# Building a two-helix binder against a histidine kinase domain

The target is a histidine kinase domain-containing protein, and the binder is a 94-residue minibinder.

Target sequence: MLRDISDRKQTENLIKASLKEKEMLLKEIHHRVKNNLQIVSSLLSLQSAYINDAAVRAVFKDSQSRVESMAFMHEHLYQSKDLEKIDLASYIQTLAANLFISYGVNSHTIGLNIGVDNVFLNIDTAIPCGLIVNELVSNALKHAFPAGLKGQINISLQPESDSELLLIVSDNGIGFPENLDFRNTATLGLRLVNTLTAQLGGTIELLRGAGTSFRITFGKGG

Starting binder sequence: EEEERERRRRRIEELFEELEEDSRLYSAVFKLVQILFKLAIEFLEKHGDGGDESSEDFREMVREFKRRMQRVMERFEEFGEEIEEKVEELKRRR

Folding the sequences together gives this model.
């Protein structure tokens, strides 16, 4: 009887210590990711300050912005309940809204429509997908609506088959330049889109017309 | 009291699953950073493909940036390994 109670108390103390240790490790991971991404962002910012060439400076400034977007993605997903089933509708809405804020875009000037319904992906698929959306929406915000031109950006993510998804990012702006081949382009952002699409085992297609439309197919993942 | 102990054990299992998920989230973000810098450095290296003195100063700047980023990426990788080792240590102590 008395020995049994003492064993219970010792076991309870070990469980409490184990809980505290795990909680401390979770906090350490979160803080270290934030700090490391901030170090990268600061390094890019310092390098850009010494660059006179506008194209080169843009590489550093745009890369800084991408790292900041990755920090935003990490923070959003860190607060999620289940990283094996990330709600893509919520994730994409949050990313796109943050981009509109970052570019200072008034929603009365450029509208945003998001059509993602009941799509859930693991982190290995969701994170590359999020960066692809980040790049394509950024391109539209920078280039599709010059001189205060009004318009819309549409993002859709729908099943195409039992195992594949179709992501479409489109705008009704001035269109993608006729003489540029997005597959072999010199721009870092489109190289990133092509690389991440390949990482997902997917394919990418550009449709020209009344604006620009990128169509990306990829596996749902497991 | 037995119910409370069992709830705490289930809590430990839940936190352990959260640790594994956070480790995977760290690795996924780190992979994106690696991809970005690989492509950025490749882009900058092609931009400086010339023979004059100005191009050599630019190429030296890119080499120094590459060295600094490699050092940062090594720190990221070391931390990722530390997380994995801690998770495995906790598994052995269950």
């Amino acid at each position: 009887m008395l020995r049994d109670i003492s064993d219970r108390k010792q076991t309870e103390n070990l469980i409490k210590a184990s809980l505290k240790e795990k909680e401390m490790l979770l906090k350490e991971i979160h803080h270290r990711v934030k700090n490391n991404l901030q170090i990268v962002s600061s390094l890019l910012s310092l390098q850009s300050a010494y660059i006179n060439d506008a194209a080169v400076r843009a590489v550093f400034k745009d890369s800084q912005s991408r790292v900041e977007s990755m920090a935003f993605m990490h923070e959003h997903l860190y607060q999620s309940k289940d990283l094996e089933k990330i709600d893509l509708a919520s994730y994409i809405q949050t990313l796109a809204a943050n981009l509109f804020i970052s570019y200072g875009v008034n929603s009365h000037t450029i509208g945003l429509n998001i059509g993602v319904d009941n799509v859930f992906l693991n982190i290995d698929t969701a994170i590359p997908c999020g960066l692809i959306v980040n790049e394509l929406v950024s391109n539209a915000l920078k280039h599709a609506f010059p001189a205060g031109l009004k318009g819309q950006i549409n993002i859709s993510l729908q099943p195409e088959s039992d195992s594949e998804l179709l992501l479409i990012v489109s705008d009704n702006g001035i269109g993608f330049p006729e003489n540029l081949d997005f597959r072999n382009t010199a721009t870092l952002g489109l190289r990133l889109v092509n690389t991440l699409t390949a990482q997902l085992g997917g394919t990418i297609e550009l449709l020209r017309g009344a604006g620009t439309s990128f169509r990306i197919t990829f596996g749902k993942g497991g | 009291e037995e119910e409370e102990r069992e709830r705490r054990r289930r809590r430990i299992e839940e936190l352990f699953e959260e640790l594994e998920e956070d480790s995977r989230l760290y690795s996924a973000v780190f992979k994106l950073v690696q991809i970005l810098f690989k492509l950025a450095i490749e882009f900058l290296e092609k931009h400086g493909d010339g023979g004059d003195e100005s191009s050599e100063d630019f190429r030296e700047m890119v080499r120094e940036f590459k060295r600094r980023m490699q050092r940062v990426m090594e720190r990221f990788e070391e931390f990722g390994e530390e997380i994995e080792e801690k998770v495995e240590e906790l598994k052995r102590r269950r």

Both the structures and the binding outcomes described here were computed, not measured in a laboratory.

## The middle of helix 1

The first mutant carried L39F. Leu39 sits in the binder's first helix, where it packed against the target's Arg191, Leu192 and Thr195. With phenylalanine there, the mutant was predicted to bind much worse, so the parent sequence stayed as it was. Phe39 kept all three contacts and added the target's Leu188, so lost contact at this position does not explain the drop. The larger, stiffer ring may simply fit poorly in a space that suited leucine.

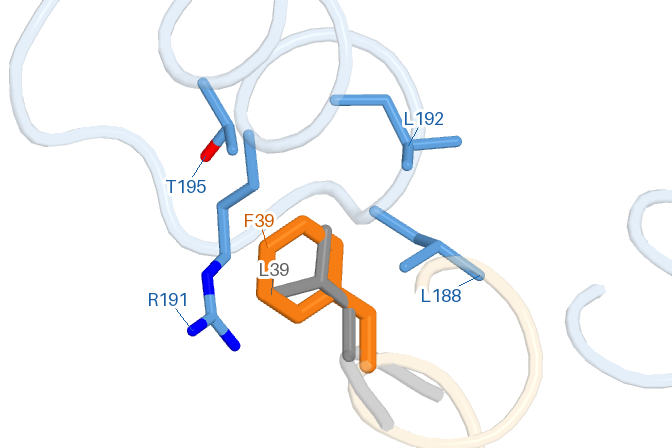
L39F, with the old side chain in gray, the new one in orange and the target's Leu188, Arg191, Leu192 and Thr195 in blue. Each close-up shows one of several predicted models, with close polar atoms joined by dashes; the discussion ignores those that don't recur across predictions.

Next came D22H, earlier in the same helix. Asp22 lay against the target's Leu26 and Tyr78, placing a negative charge beside a largely hydrophobic patch. The replacement was predicted to be advantageous, and D22H became part of the parent sequence. His22 kept both neighbors and also reached the target's Leu83. An aromatic ring without aspartate's full negative charge probably suits these surroundings better.

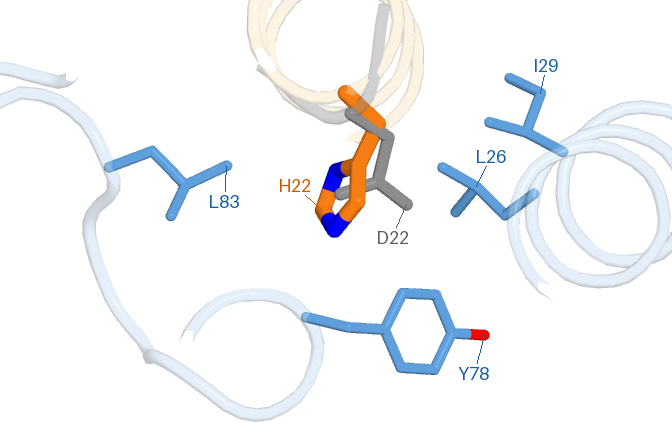
D22H, shown with the target's Leu26, Ile29, Tyr78 and Leu83.

## Around Leu25, Leu26 and Arg8

K86R changed one positively charged residue to another in the binder's second helix. Lys86 rested on the target's Leu25. Predicted binding was essentially unchanged, and the parent sequence was kept. Arg86 still covered Leu25 and formed a salt bridge with the target's Glu28. Since both side chains carry the same charge, the swap may have altered too little to matter.

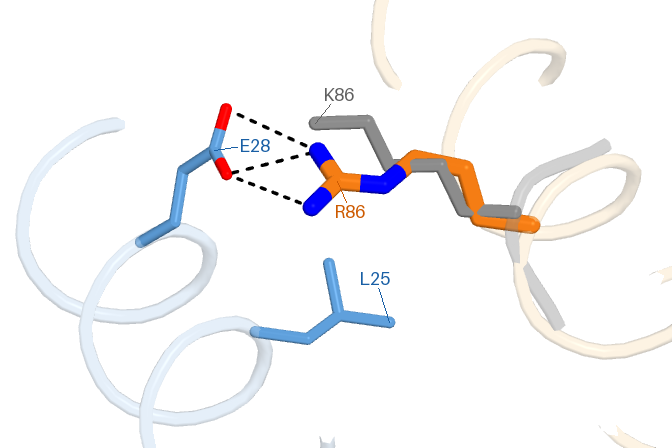
K86R, shown with the target's Leu25 and Glu28.

E18L returned to helix 1, where Glu18 packed against the target's Leu26. This replacement was predicted to be tolerated, with no clear gain, and it was not carried forward. Leu18 touched the same target residue. Leucine is the more natural partner for another leucine, but one such contact was apparently not enough to shift the prediction.

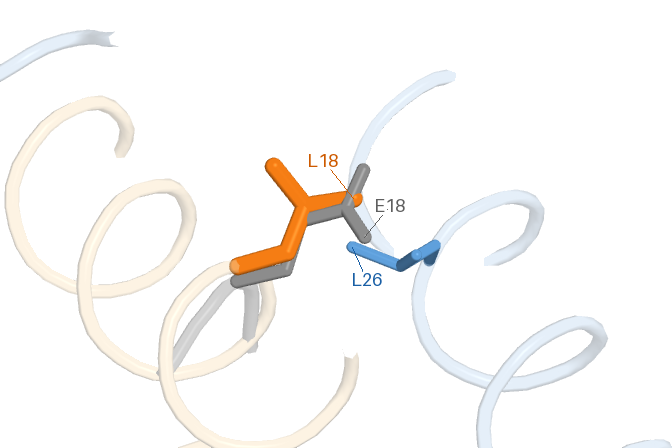
E18L, shown with the target's Leu26.

R5Y altered the start of helix 1. Arg5 sat near the target's Arg8, two positive charges close together. Removing one of them left predicted binding about level, and the parent sequence did not change. Tyr5 made no lasting contact with the target. The relief of repulsion was probably small, and the new ring offered nothing further.

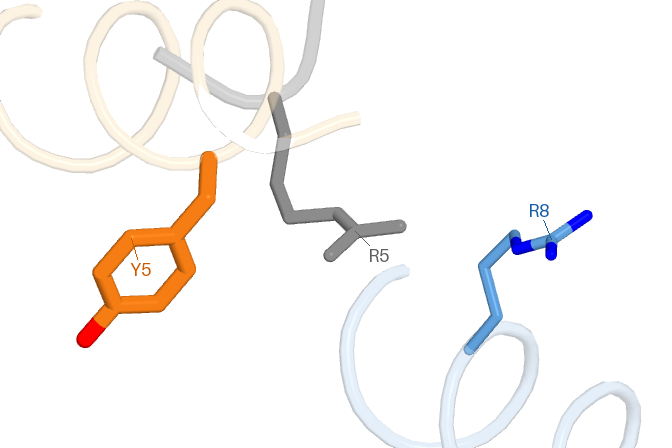
R5Y, shown with the target's Arg8.

## Around Arg32, Leu26 and Asp82

F79Q replaced an aromatic residue in helix 2 with a polar one. Phe79 had packed on the target's Glu28, Ile29 and Arg32. The mutant was predicted to bind better than its parent, so Gln79 was carried forward alongside His22. Gln79 gave up Glu28 and Ile29 but stayed against Arg32, with its backbone hydrogen-bonded to that residue, and it formed a hydrogen bond with the target's Asn36. The binder's Tyr26 also gained a hydrogen bond to Asn36. A polar side chain likely suits these polar and charged neighbors better than a greasy ring.

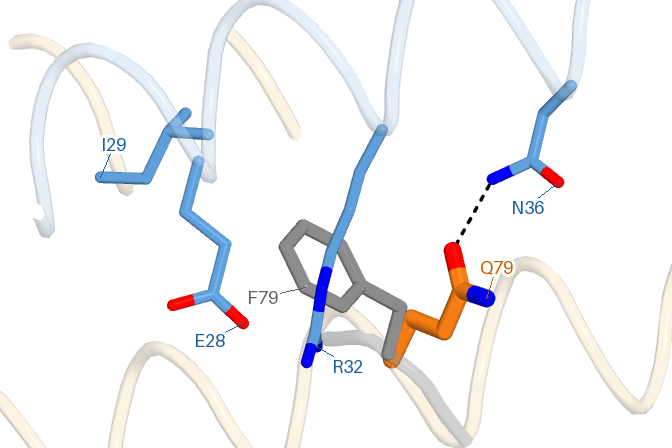
F79Q, shown with the target's Glu28, Ile29, Arg32 and Asn36.

In E17R, a negative residue of helix 1 became positive. Glu17 had no steady contact with the target. The change was predicted to be neutral, and the parent sequence kept its glutamate. Arg17 did form a salt bridge with the target's Asp82. That pairing makes sense by charge, yet a lone salt bridge at this position seems to have added little.

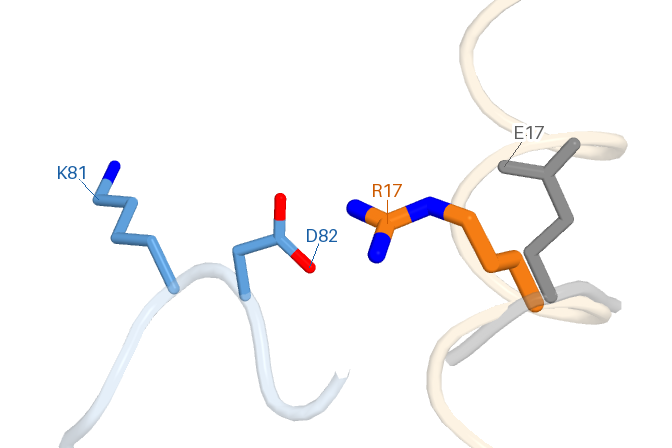
E17R, shown with the target's Lys81 and Asp82.

E18R revisited the position next door, where Glu18 still lay against the target's Leu26. Once more the prediction barely moved, and Glu18 remained in the parent sequence. Arg18 left Leu26 and hydrogen-bonded to the backbone of the target's Ser80. Acidic, greasy and basic side chains had now all given similar results here, which suggests that the position is permissive.

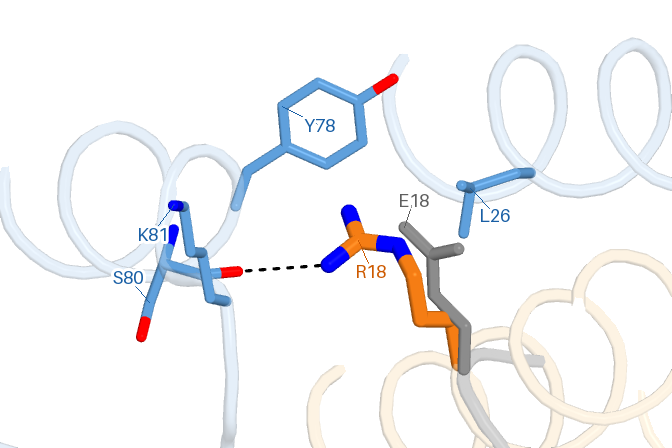
E18R, shown with the target's Leu26, Tyr78, Ser80 and Lys81.

Q79M then tested a hydrophobic side chain at position 79, where Gln79 touched Arg32 and hydrogen-bonded to Asn36. This mutant was predicted to bind worse, and the parent sequence retained glutamine. Met79 stayed against Arg32 and kept the backbone hydrogen bond, but the bond to Asn36 was gone. Methionine is similar in length to glutamine but lacks its polar amide, so the loss of that polar partnership is a likely reason for the decline.

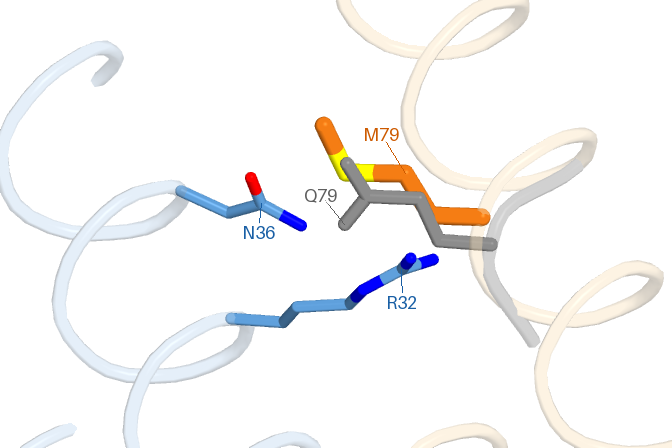
Q79M, shown with the target's Arg32 and Asn36.

## The Arg191 side and the end of helix 2

F43D put a negative charge near the far end of helix 1. Phe43 packed against the target's Val59, Ala186 and Thr187. Despite the drastic change in character, predicted binding held steady, and phenylalanine stayed in the parent sequence. Asp43 lost those packing contacts but formed a salt bridge with the target's Arg191, as did the binder's neighboring Glu42. The new charge pairing may have paid for the lost packing.

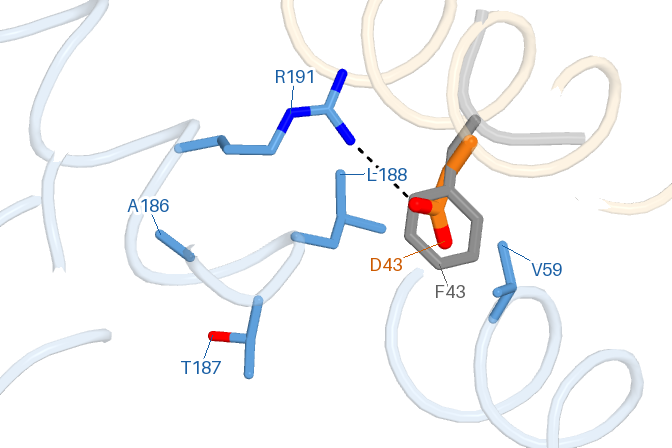
F43D, shown with the target's Val59, Ala186, Thr187, Leu188 and Arg191.

R93E reversed a charge near the end of helix 2. Arg93 formed a salt bridge with the target's Glu21. No meaningful difference was predicted, and the parent sequence was left alone. Glu93 sat close to Glu21, so an attractive pair had become a repulsive one. That this cost so little suggests the original salt bridge contributed only modestly to predicted binding.

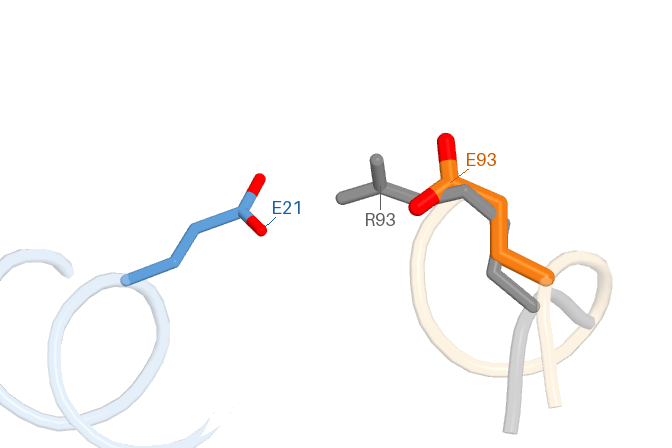
R93E, shown with the target's Glu21.

F43E tried the longer acidic residue at position 43, again in place of the phenylalanine against Val59, Ala186 and Thr187. It too was predicted to be tolerated, without improving on the parent sequence. Glu43 paired with Arg191, as Asp43 had, while the binder's His47 lost its hydrogen bond to the target's Asp53. The same exchange of packing for charge probably applies.

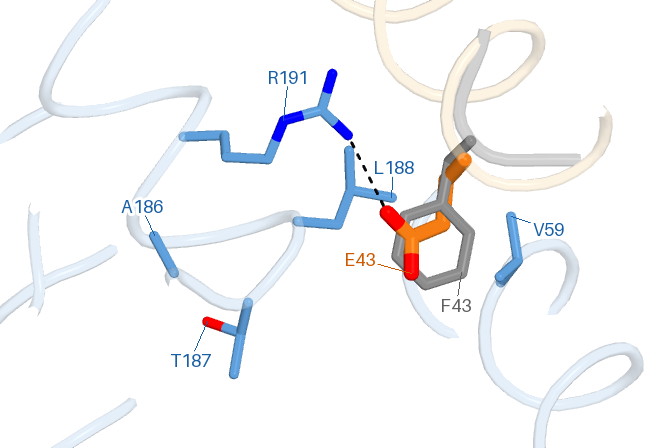
F43E, shown with the target's Val59, Ala186, Thr187, Leu188 and Arg191.

## The Met70 surface and the binder's first residue

L36M exchanged one hydrophobic side chain for another in helix 1. Leu36 packed on the target's Ser63, Arg66 and Met70. The two versions were predicted to bind about equally well, so leucine was retained. Met36 held all three contacts and added the target's Val67. The similar size and greasiness of the two residues fit with the flat result.

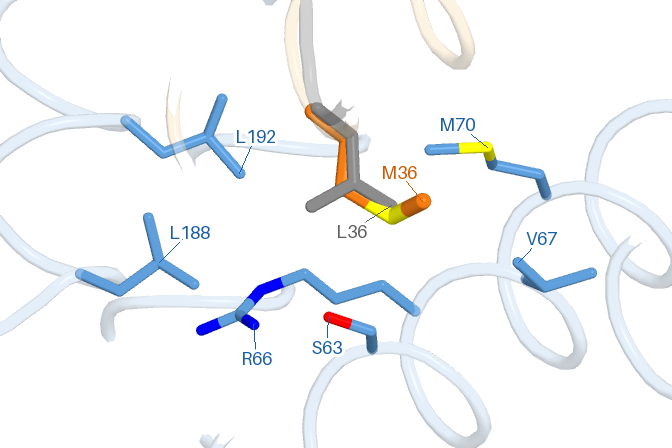
L36M, shown with the target's Ser63, Arg66, Val67, Met70, Leu188 and Leu192.

E1V changed the binder's first residue, which lies in a loop. Glu1 formed a salt bridge with the target's Arg8. Losing that charge was predicted to make little difference, and Glu1 stayed. Val1 still packed against Arg8. This salt bridge, at the very end of the chain, seems to be a minor contributor.

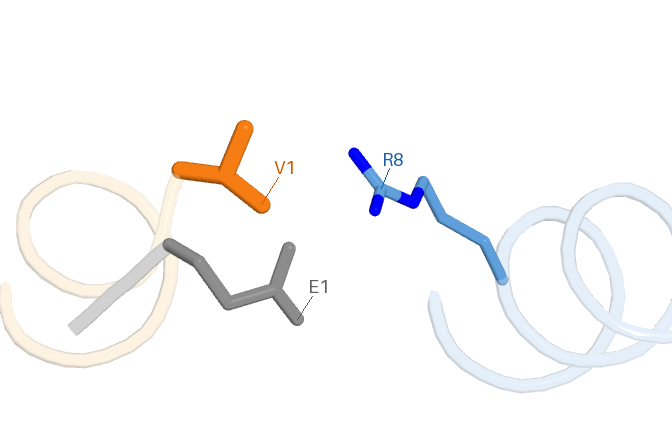
E1V, shown with the target's Arg8.

I35N placed a polar residue in helix 1. Ile35 had only light contact with the target's Leu192, Thr195, Leu196 and Gln199. Predicted binding stayed about the same, and the parent sequence kept isoleucine. Asn35 formed a hydrogen bond with Gln199, while the binder's Leu25 and Ala28 lost contacts with the target's Ile123 and Ile127. With so little packing at position 35 to begin with, there was probably little to lose there.

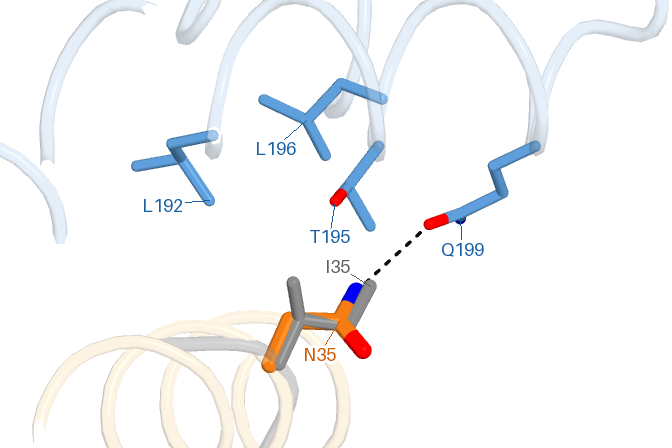
I35N, shown with the target's Leu192, Thr195, Leu196 and Gln199.

L36H brought a polar ring to position 36, where leucine again faced Ser63, Arg66 and Met70. The replacement was predicted to be neutral, and it was not adopted. His36 kept those neighbors and added a hydrogen bond to Ser63. Its polar character seems compatible with a surface that mixes polar and hydrophobic residues.

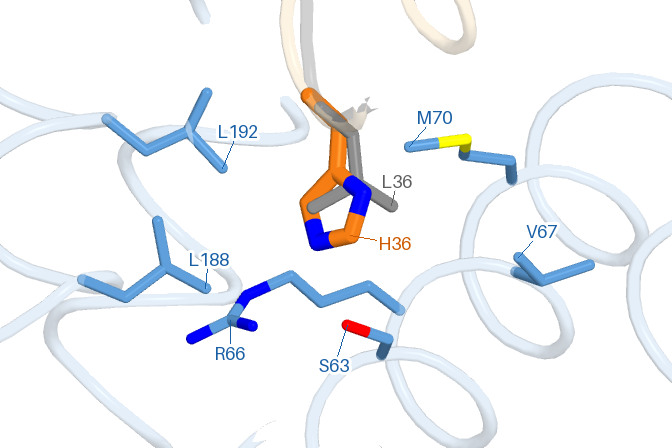
L36H, shown with the target's Ser63, Arg66, Val67, Met70, Leu188 and Leu192.

The best design overall was therefore the starting sequence with D22H and F79Q, predicted to bind better than the original.

Final binder sequence: EEEERERRRRRIEELFEELEEHSRLYSAVFKLVQILFKLAIEFLEKHGDGGDESSEDFREMVREFKRRMQRVMERFEEQGEEIEEKVEELKRRR

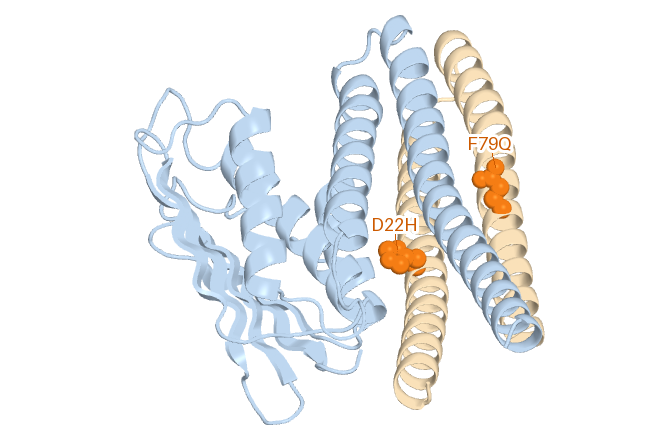
The whole final complex, with the target in pale blue, the binder in pale orange and the changed side chains, His22 and Gln79, as orange spheres.

## What this target wants from a binder

The predictions favor a binder that matches the local character of the target's surface. Three positions stood out. Position 39, against Arg191, Leu192 and Thr195, favored leucine, and the bulkier phenylalanine was strongly disfavored. Position 22, beside Leu26, Tyr78 and Leu83, favored histidine over a negatively charged aspartate. Position 79, next to Arg32 and Asn36, favored polar glutamine over both phenylalanine and methionine, so hydrophobic side chains are best avoided there.

Other positions looked forgiving. Position 18 accepted glutamate, leucine or arginine, and position 36 accepted leucine, methionine or histidine. Position 43 tolerated either packing by phenylalanine or an acidic partner for Arg191. Single charge changes at positions 1, 5, 17 and 93 also moved the predictions little, so an added salt bridge at the edge is no assurance of a gain.

In the final model, the binder's Leu25, Val29 and Leu32 cover a hydrophobic stretch that includes the target's Leu77, Met70, Ile127 and Leu131. None of the three was varied, so their importance is only an expectation, but keeping them hydrophobic is the cautious choice.